A tyrosine stood out as the only aromatic residue in a site otherwise made up largely of aliphatic and acidic side chains. The site belonged to a hemolysin-type calcium-binding repeat-containing protein from Cognatiyoonia sediminum, possibly to a single domain of it, and the binder was a nanobody (VHH). No experimental measurements were involved: all structures and binding effects were computed.

Target sequence: MLIPLKGIFGDDTLDGGAGADHLFGGAGHDELYGGDDLDRDFLNGGSGSDVLTAGANDHLNGGAGADVFVIPIKADAVVDDYDATQDQLEVLYVVDTAPTLYLENNSEGLSLIAGDETVATFSHGTPIDLSQIKLIAA

Starting nanobody sequence: QVQLQESGGGLVQAGGSLRLSCAGSGRTLRILAMAWFRQAPGKEREFVSSIIFAGGFIVYRDSVKGRFTIARDNAANAVYLQMNSLKPEDTAVYYCAALARGDTDYYWGQGTQVTVSS

This is the structural model for those sequences.
Amino acid sequence: MLIPLKGIFGDDTLDGGAGADHLFGGAGHDELYGGDDLDRDFLNGGSGSDVLTAGANDHLNGGAGADVFVIPIKADAVVDDYDATQDQLEVLYVVDTAPTLYLENNSEGLSLIAGDETVATFSHGTPIDLSQIKLIAA
Amino acid sequence: QVQLQESGGGLVQAGGSLRLSCAGSGRTLRILAMAWFRQAPGKEREFVSSIIFAGGFIVYRDSVKGRFTIARDNAANAVYLQMNSLKPEDTAVYYCAALARGDTDYYWGQGTQVTVSS
């Protein structure tokens, strides 16, 4: 189900639920959730400091401001506009032991790998600092 | 603060089934994941199953795979654990746990007793 959800002003919370969705936070400090399905969603935080939580295969654009990307270890998300000077990356894992993180260049971009899982892919040349990534046991 | 309420525990014969439920209540925090742990008398608490809400990513302890199923109650901060083919070694207090955005530690329920008799 495609749900074009929009926040215009103020701090909004948008949840795409099931189906392929497009979420736009607009201005303000917004929280966007891609949902609990495998369908690709598109999350755009807009302006302000936003929190974008990816589901499987989601595409994330934080927009202007300092944004937080929350990405489950198996998400295989795409982060279009990560800004290492402002943004934060939080990786949710499900095992007892925090996975080893590393970066891998491939034809799609720069991929963040946790153990054997692709967490997210960024544009080539994105300056990812692994020491700044928060690993959160879920 | 997130408050968790477990239900569904009880006494069942080996081979039987139970369904545990856990619902979160209170506050404005978004729950990112929920999990079940269990603790038998004299043993350490052990992981049973977890689900990350975004994407629906699920993990099971090996000894329960194929017998237990975790699922999220749609649109709610709630999960259930369907336990089939129960064995006496599954006897334990089962705890629900939740991870809220911004936190690094779980919130814990008070537990529900599951007793499997032979």

Residues were numbered sequentially along each chain, without an antibody numbering scheme. In the starting model, the binder's CDR1 lay against target Asp15, Tyr33 and Leu92. CDR2 reached from target Gly35 to the region around Pro72, and CDR3 met Val51, Ile136 and the last residue of the chain, Ala138. Each step was made on the best design so far, called the working design, and compared with it.

## Step 1: Position 101

For methionine in place of Arg101 in CDR3, the predicted effect on binding was unfavorable. The arginine had packed against target Val51, whereas the methionine lay against Glu31. Binder Arg30 added a contact with target Asp15. Losing the Val51 contact may have mattered, as may removing a positive charge from an acidic neighborhood. Arg101 was kept.

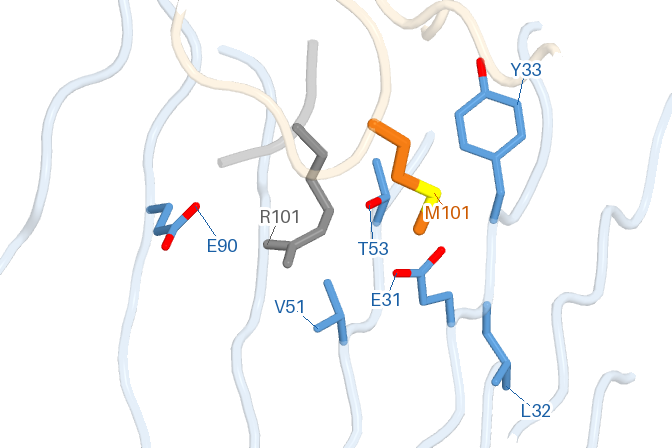
Methionine (orange) in place of Arg101 (gray), with target residues including Glu31, Val51 and Glu90 in blue. Here and below, any dashes link polar atoms that lie close in one sampled model; a bond that most other predictions lack is treated as absent in the text.

## Step 2: Position 54

The variant with proline in place of Ala54 in CDR2 was predicted to bind more strongly than the working design. The alanine had only grazed the target, while the proline settled against target Tyr33, Thr53 and Pro72. Its compact ring probably filled this space better and may have stiffened the loop. Although binder Ile52 lost contact with target Leu92, the variant became the working design.

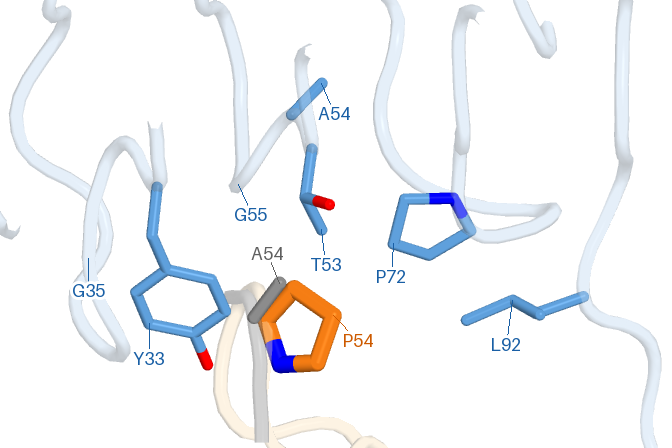
Proline in place of binder Ala54, with target Tyr33, Thr53 and Pro72.

## Step 3: Position 99

Glycine in place of Leu99 in CDR3 appeared to lower the computed affinity. The leucine had rested on target Ile136 and Ala138, but glycine made no lasting contact, and binder Ile52 also lost Ala138. Binder Arg30 gained a salt bridge to target Glu31, and binder Tyr106 a hydrogen bond to the Ala138 backbone. These evidently did not offset the lost nonpolar packing, and Leu99 stayed.

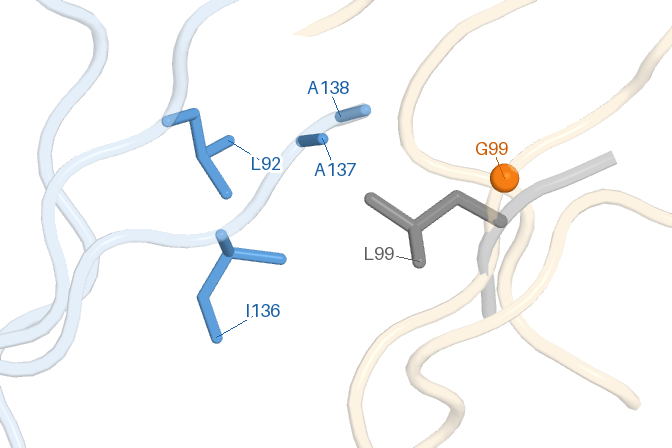
Glycine in place of Leu99, with target Ile136, Ala137 and Ala138.

## Step 4: Position 99

With methionine in place of Leu99, affinity was estimated to be lower than that of the working design. Methionine gave up the packing on target Ile136 and Ala138 and merely brushed Ala137. Since both side chains are hydrophobic and similar in size, the branched shape of leucine seemed to matter. The change was dropped.

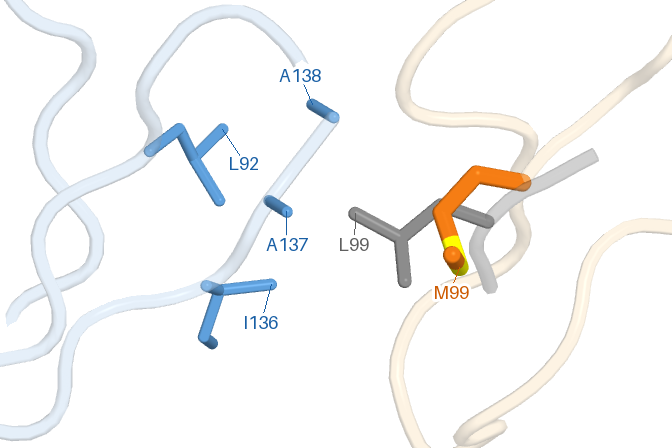
Methionine in place of Leu99, beside target Ile136, Ala137 and Ala138.

## Step 5: Position 57

For tryptophan in place of Phe57 in CDR2, the computed verdict on binding was about neutral. The larger ring preserved the contacts with target Pro72, Lys74 and Ala75 and also reached Ala56. This part of the target apparently had room for extra bulk but offered little in return. Phe57 was retained.

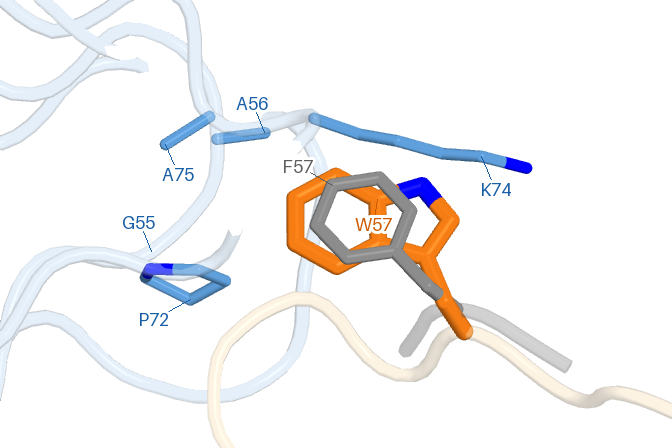
Tryptophan in place of Phe57, with target Ala56, Pro72, Lys74 and Ala75.

## Step 6: Position 57

The variant with leucine in place of Phe57 differed little from the working design in predicted binding. Leucine stayed on target Lys74 but exchanged Pro72 and Ala75 for Val94, while binder Tyr106 gained a hydrogen bond to the backbone of target Ala138. Together with the tryptophan result, this suggested that hydrophobic side chains of several shapes could serve here. The working design was unchanged.

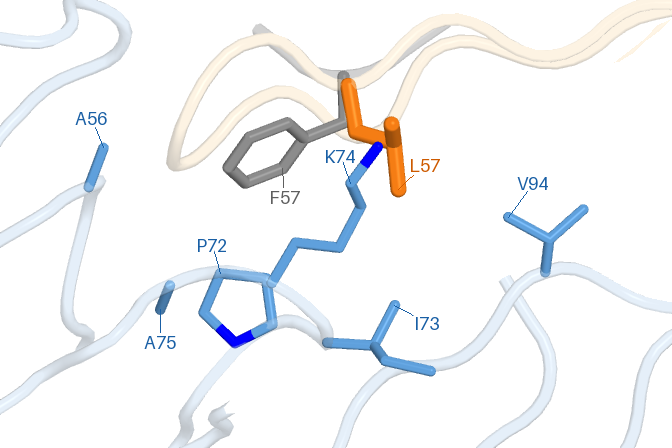
Leucine in place of Phe57, with target Pro72, Lys74, Ala75 and Val94.

## Step 7: Position 53

Tryptophan in place of Phe53 in CDR2 seemed to leave the modelled affinity lower. The phenylalanine had skimmed target Tyr33, Gly35 and Asp36, and the tryptophan skimmed only Gly35 and Asp36. Elsewhere, binder Pro54 reached target Leu92, and binder Arg72 and Asn74 engaged target Asp36 through packing and a hydrogen bond, respectively. These contacts did not explain the decline. Phe53 was kept.

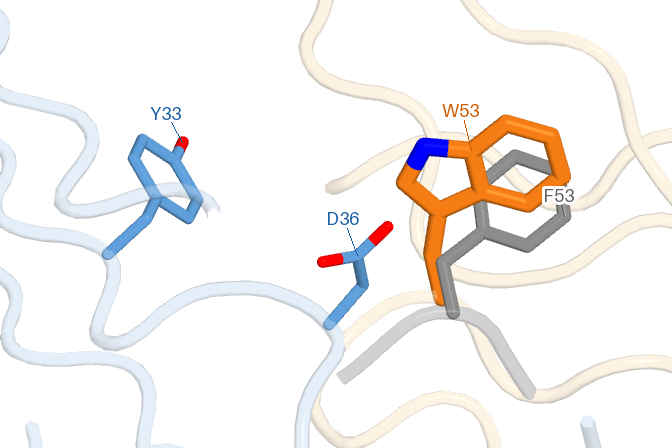
Tryptophan in place of Phe53, with target Tyr33 and Asp36.

## Step 8: Position 52

With aspartate in place of Ile52 in CDR2, the estimated affinity fell far below that of the working design. The isoleucine had packed against target Pro72 and Ala138, whereas the variant could not be placed reliably on the target. A carboxylate in this nonpolar setting would probably shed water without finding a charged partner. The change was discarded.

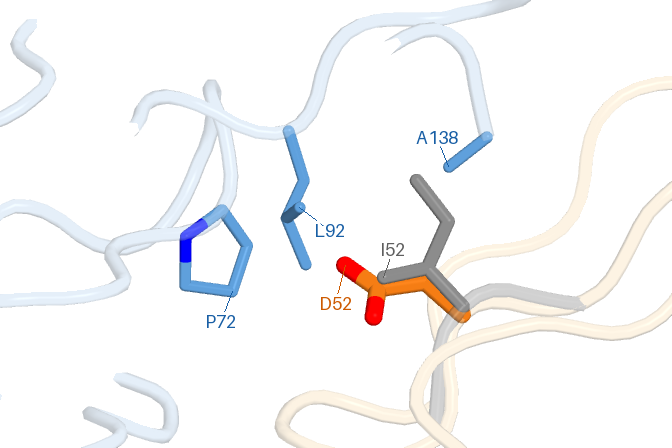
Aspartate in place of Ile52, laid onto the earlier design's pose, with target Pro72, Leu92 and Ala138.

## Step 9: Position 104

For glutamate in place of Thr104 in CDR3, the predicted effect on binding was roughly neutral. The threonine had scarcely reached target Lys134, while the glutamate lay along it and formed a salt bridge. Binder Tyr106 also gained a hydrogen bond to the backbone of target Ala138. Ion pairs exposed to water often contribute little, which may have been the case here. Thr104 remained.

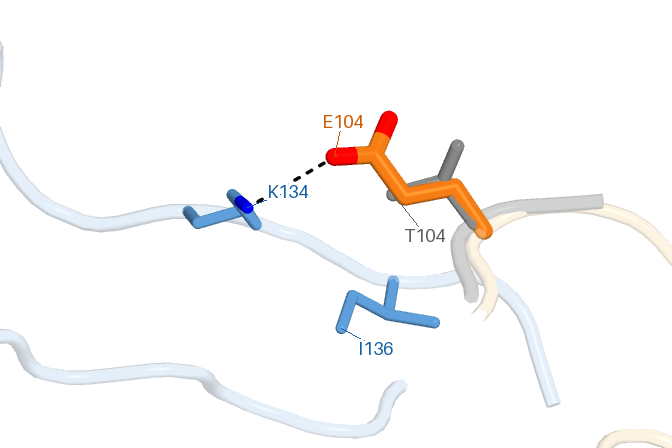
Glutamate in place of Thr104, with target Lys134 and Ile136.

## Step 10: Position 106

The variant with phenylalanine in place of Tyr106 in CDR3 was modelled as a stronger binder than the working design. The ring remained on target Ala138 and now also met Val95, and binder Ser50 gained a hydrogen bond to the Ala138 backbone. Removing the hydroxyl may have let the ring sit more comfortably among these nonpolar residues. The change was carried forward alongside Pro54.

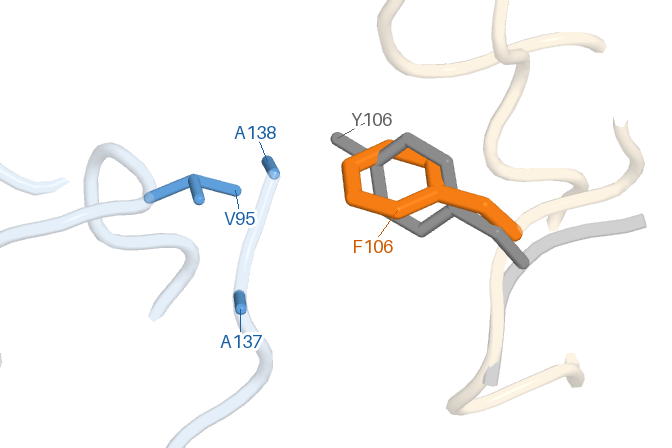
Phenylalanine in place of Tyr106, with target Val95, Ala137 and Ala138.

## Step 11: Position 32

Serine in place of the binder's Leu32 in CDR1 appeared to reduce the predicted affinity. The leucine had packed against target Leu92, which the serine hardly reached. A short polar side chain probably left this hydrophobic surface poorly covered. The leucine was kept.

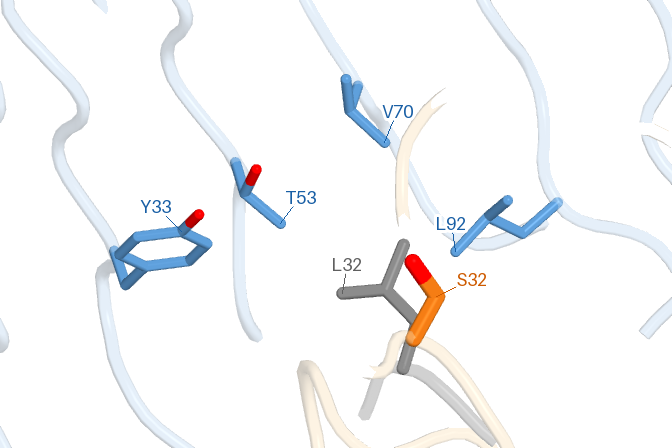
Serine in place of binder Leu32, with target Tyr33, Val70 and Leu92.

## Step 12: Positions 50 and 101

With valine in place of Ser50 in CDR2 and leucine in place of Arg101 in CDR3, affinity was estimated to be higher than that of the working design. Position 50 traded its hydrogen bond to the backbone of target Ala138 for packing on Val94. Arg101 had by then been forming salt bridges with target Glu31 and Glu90. Leucine gave these up but lay against Glu31 and, unlike the earlier methionine, kept hold of Val51.

Elsewhere, binder Arg30 gained a salt bridge to target Glu31, binder Ala33 lost target Ala138, and binder Phe106 lost target Val95. Nonpolar packing may have outweighed the lost polar contacts, but neither change was tried alone, so neither could be credited. Both entered the working design.

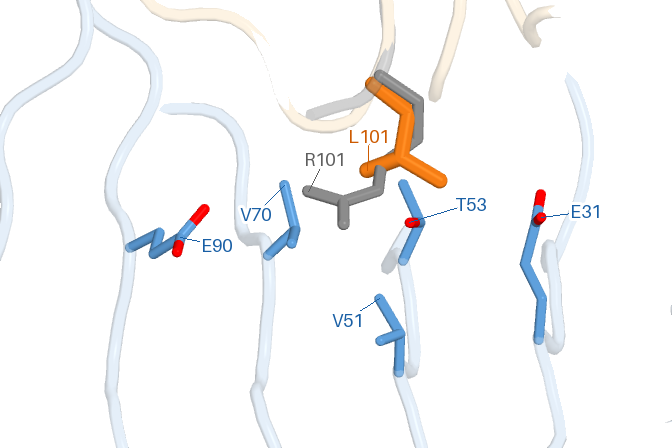
Leucine in place of Arg101, with target Glu31, Val51 and Glu90.

## Step 13: Position 54

For phenylalanine in place of Pro54, the computed verdict on binding was strongly unfavorable. Proline had nestled against target Tyr33, Thr53 and Pro72, but the variant yielded no trustworthy binding arrangement. A space that alanine underfilled and proline suited was probably too tight for a benzyl group, and any stiffening by proline would also have gone. Pro54 stayed.

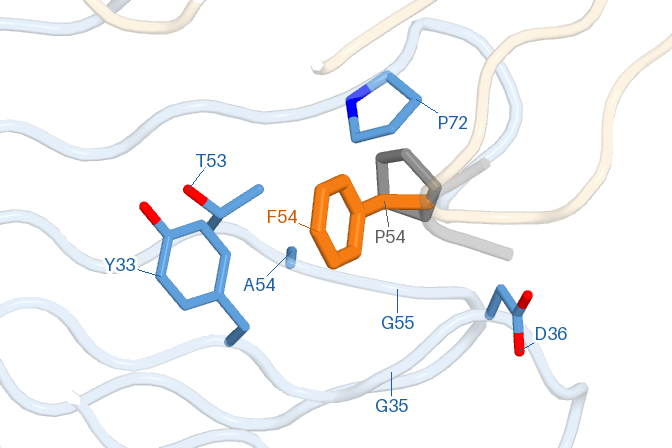
Phenylalanine in place of Pro54, with target Tyr33, Thr53 and Pro72.

## Step 14: Position 99

The variant with aspartate in place of Leu99 was predicted to be a far weaker binder than the working design. No dependable model of the complex emerged. Beyond giving up leucine's packing on target Ile136 and Ala138, as glycine and methionine had, aspartate would bring a charge to a nonpolar surface, plausibly explaining the larger penalty. It was not adopted.

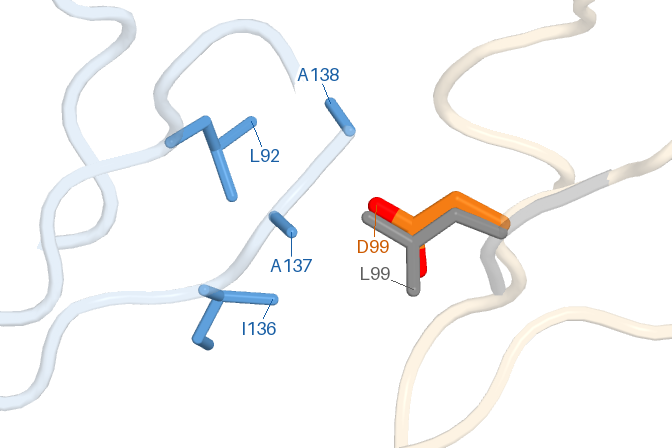
Aspartate in place of Leu99, laid onto the earlier design's pose, with target Leu92, Ile136 and Ala138.

## Step 15: Position 32

Phenylalanine in place of the binder's Leu32 seemed to leave the computed affinity far lower. The leucine had sat against target Leu92, while the variant's position on the target was uncertain. Taken with the serine result, this suggested a hydrophobic space of limited size, which serine could not fill and a rigid ring would crowd. The leucine was retained.

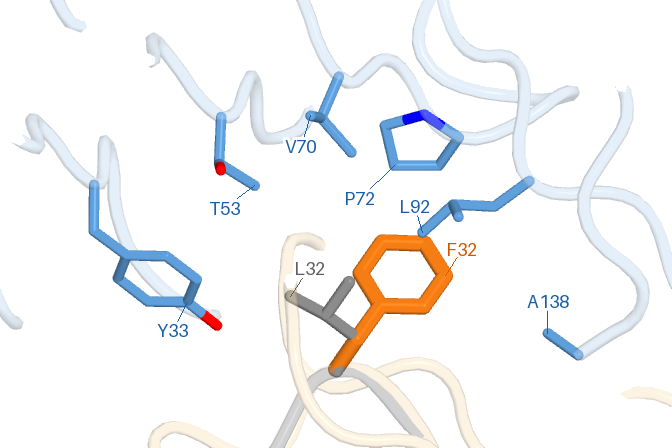
Phenylalanine in place of binder Leu32, laid onto the earlier design's pose, with target Tyr33, Val70 and Leu92.

## Step 16: Positions 30 and 101

With leucine in place of Arg30 in CDR1 and histidine in place of Leu101, the estimated affinity was far below that of the working design. Leu30 still rested on target Tyr33 but could not form the arginine's salt bridges to Asp15 and Glu31. His101 kept target Val51 and lost Glu31. The missing charge pairing was a plausible cause, although the two effects could not be separated. Both changes were dropped.

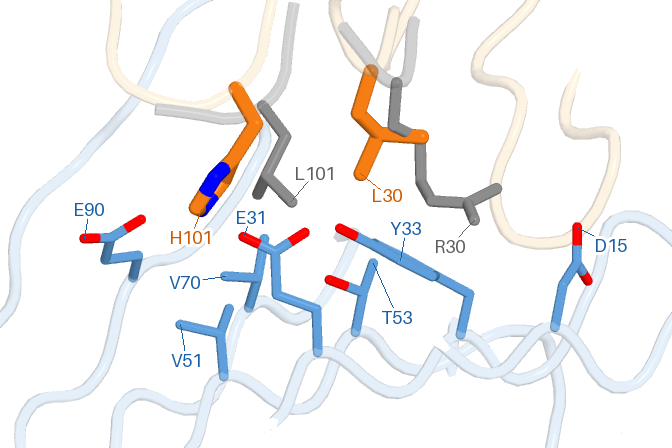
Leucine in place of Arg30 and histidine in place of Leu101, with target Asp15, Glu31, Tyr33 and Val51.

## Step 17: Position 99

For valine in place of Leu99, the predicted effect on binding was unfavorable. Valine kept target Ala138 but lost Ile136, and binder Ile52 no longer met Ala138. Although branched and hydrophobic, valine was probably too short to span the patch. Leu99 was kept, every replacement having fared worse.

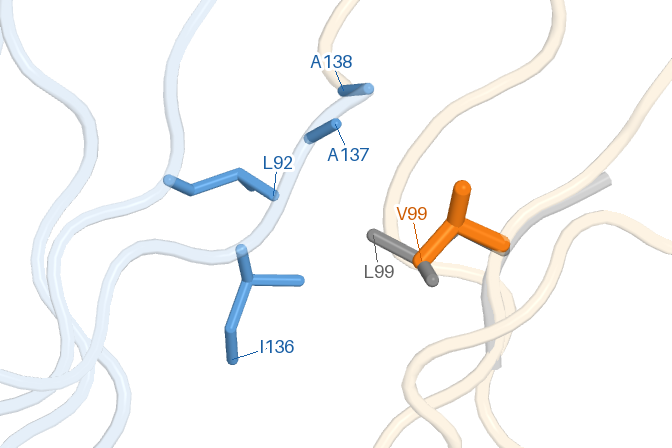
Valine in place of Leu99, with target Ile136, Ala137 and Ala138.

## The resulting design

The best design overall came from step 12. It carried valine in place of Ser50, proline in place of Ala54, leucine in place of Arg101 and phenylalanine in place of Tyr106. It was predicted to bind far better than the starting nanobody, with moderate confidence in the modelled interface.

Final nanobody sequence: QVQLQESGGGLVQAGGSLRLSCAGSGRTLRILAMAWFRQAPGKEREFVSVIIFPGGFIVYRDSVKGRFTIARDNAANAVYLQMNSLKPEDTAVYYCAALALGDTDFYWGQGTQVTVSS

In this model, the binder's framework also took part: Phe37 met target Val95, Phe47 lay across target Val94 to Asp96, and Arg72 formed a salt bridge with target Asp36. Binder Gly55 and Gly56 made backbone hydrogen bonds with target Gly35 and Asp36, respectively. None of these binder residues was varied.

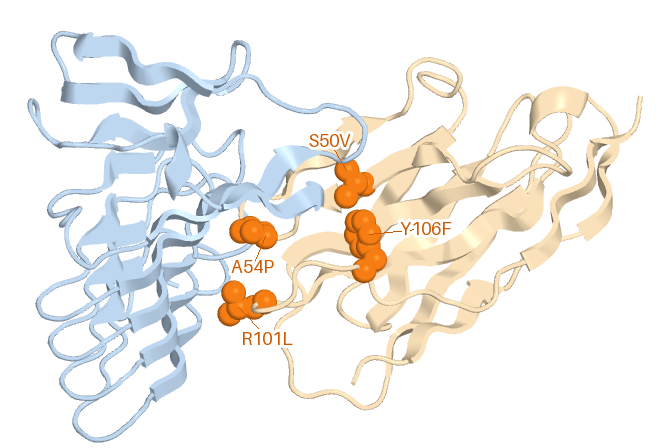
The whole final complex, with the target in pale blue, the binder in pale orange and the side chains that differ from the start as orange spheres.

## What the predictions favored

The predictions favored closely sized nonpolar side chains across most of the interface. Binder Leu32 suited target Leu92, Ile52 suited Pro72 and Ala138, and Leu99 spanned Ile136 and Ala138. The compact Pro54 fitted against target Tyr33, Thr53 and Pro72, and phenylalanine was preferred to tyrosine at binder position 106, next to target Ala138. Binder Val50 and Leu101, facing target Val94 and Val51, were favored as a pair. A positive charge at binder position 30 appeared to complement target Asp15 and Glu31, though it was never tested alone.

Binder position 57 accepted phenylalanine, tryptophan or leucine, and a salt bridge from position 104 brought no clear predicted benefit. The predictions argued most strongly against aspartate at binder positions 52 and 99 and against phenylalanine at 32 and 54. They also disfavored smaller side chains at 32 and 99, methionine at 99 or 101, and tryptophan at 53.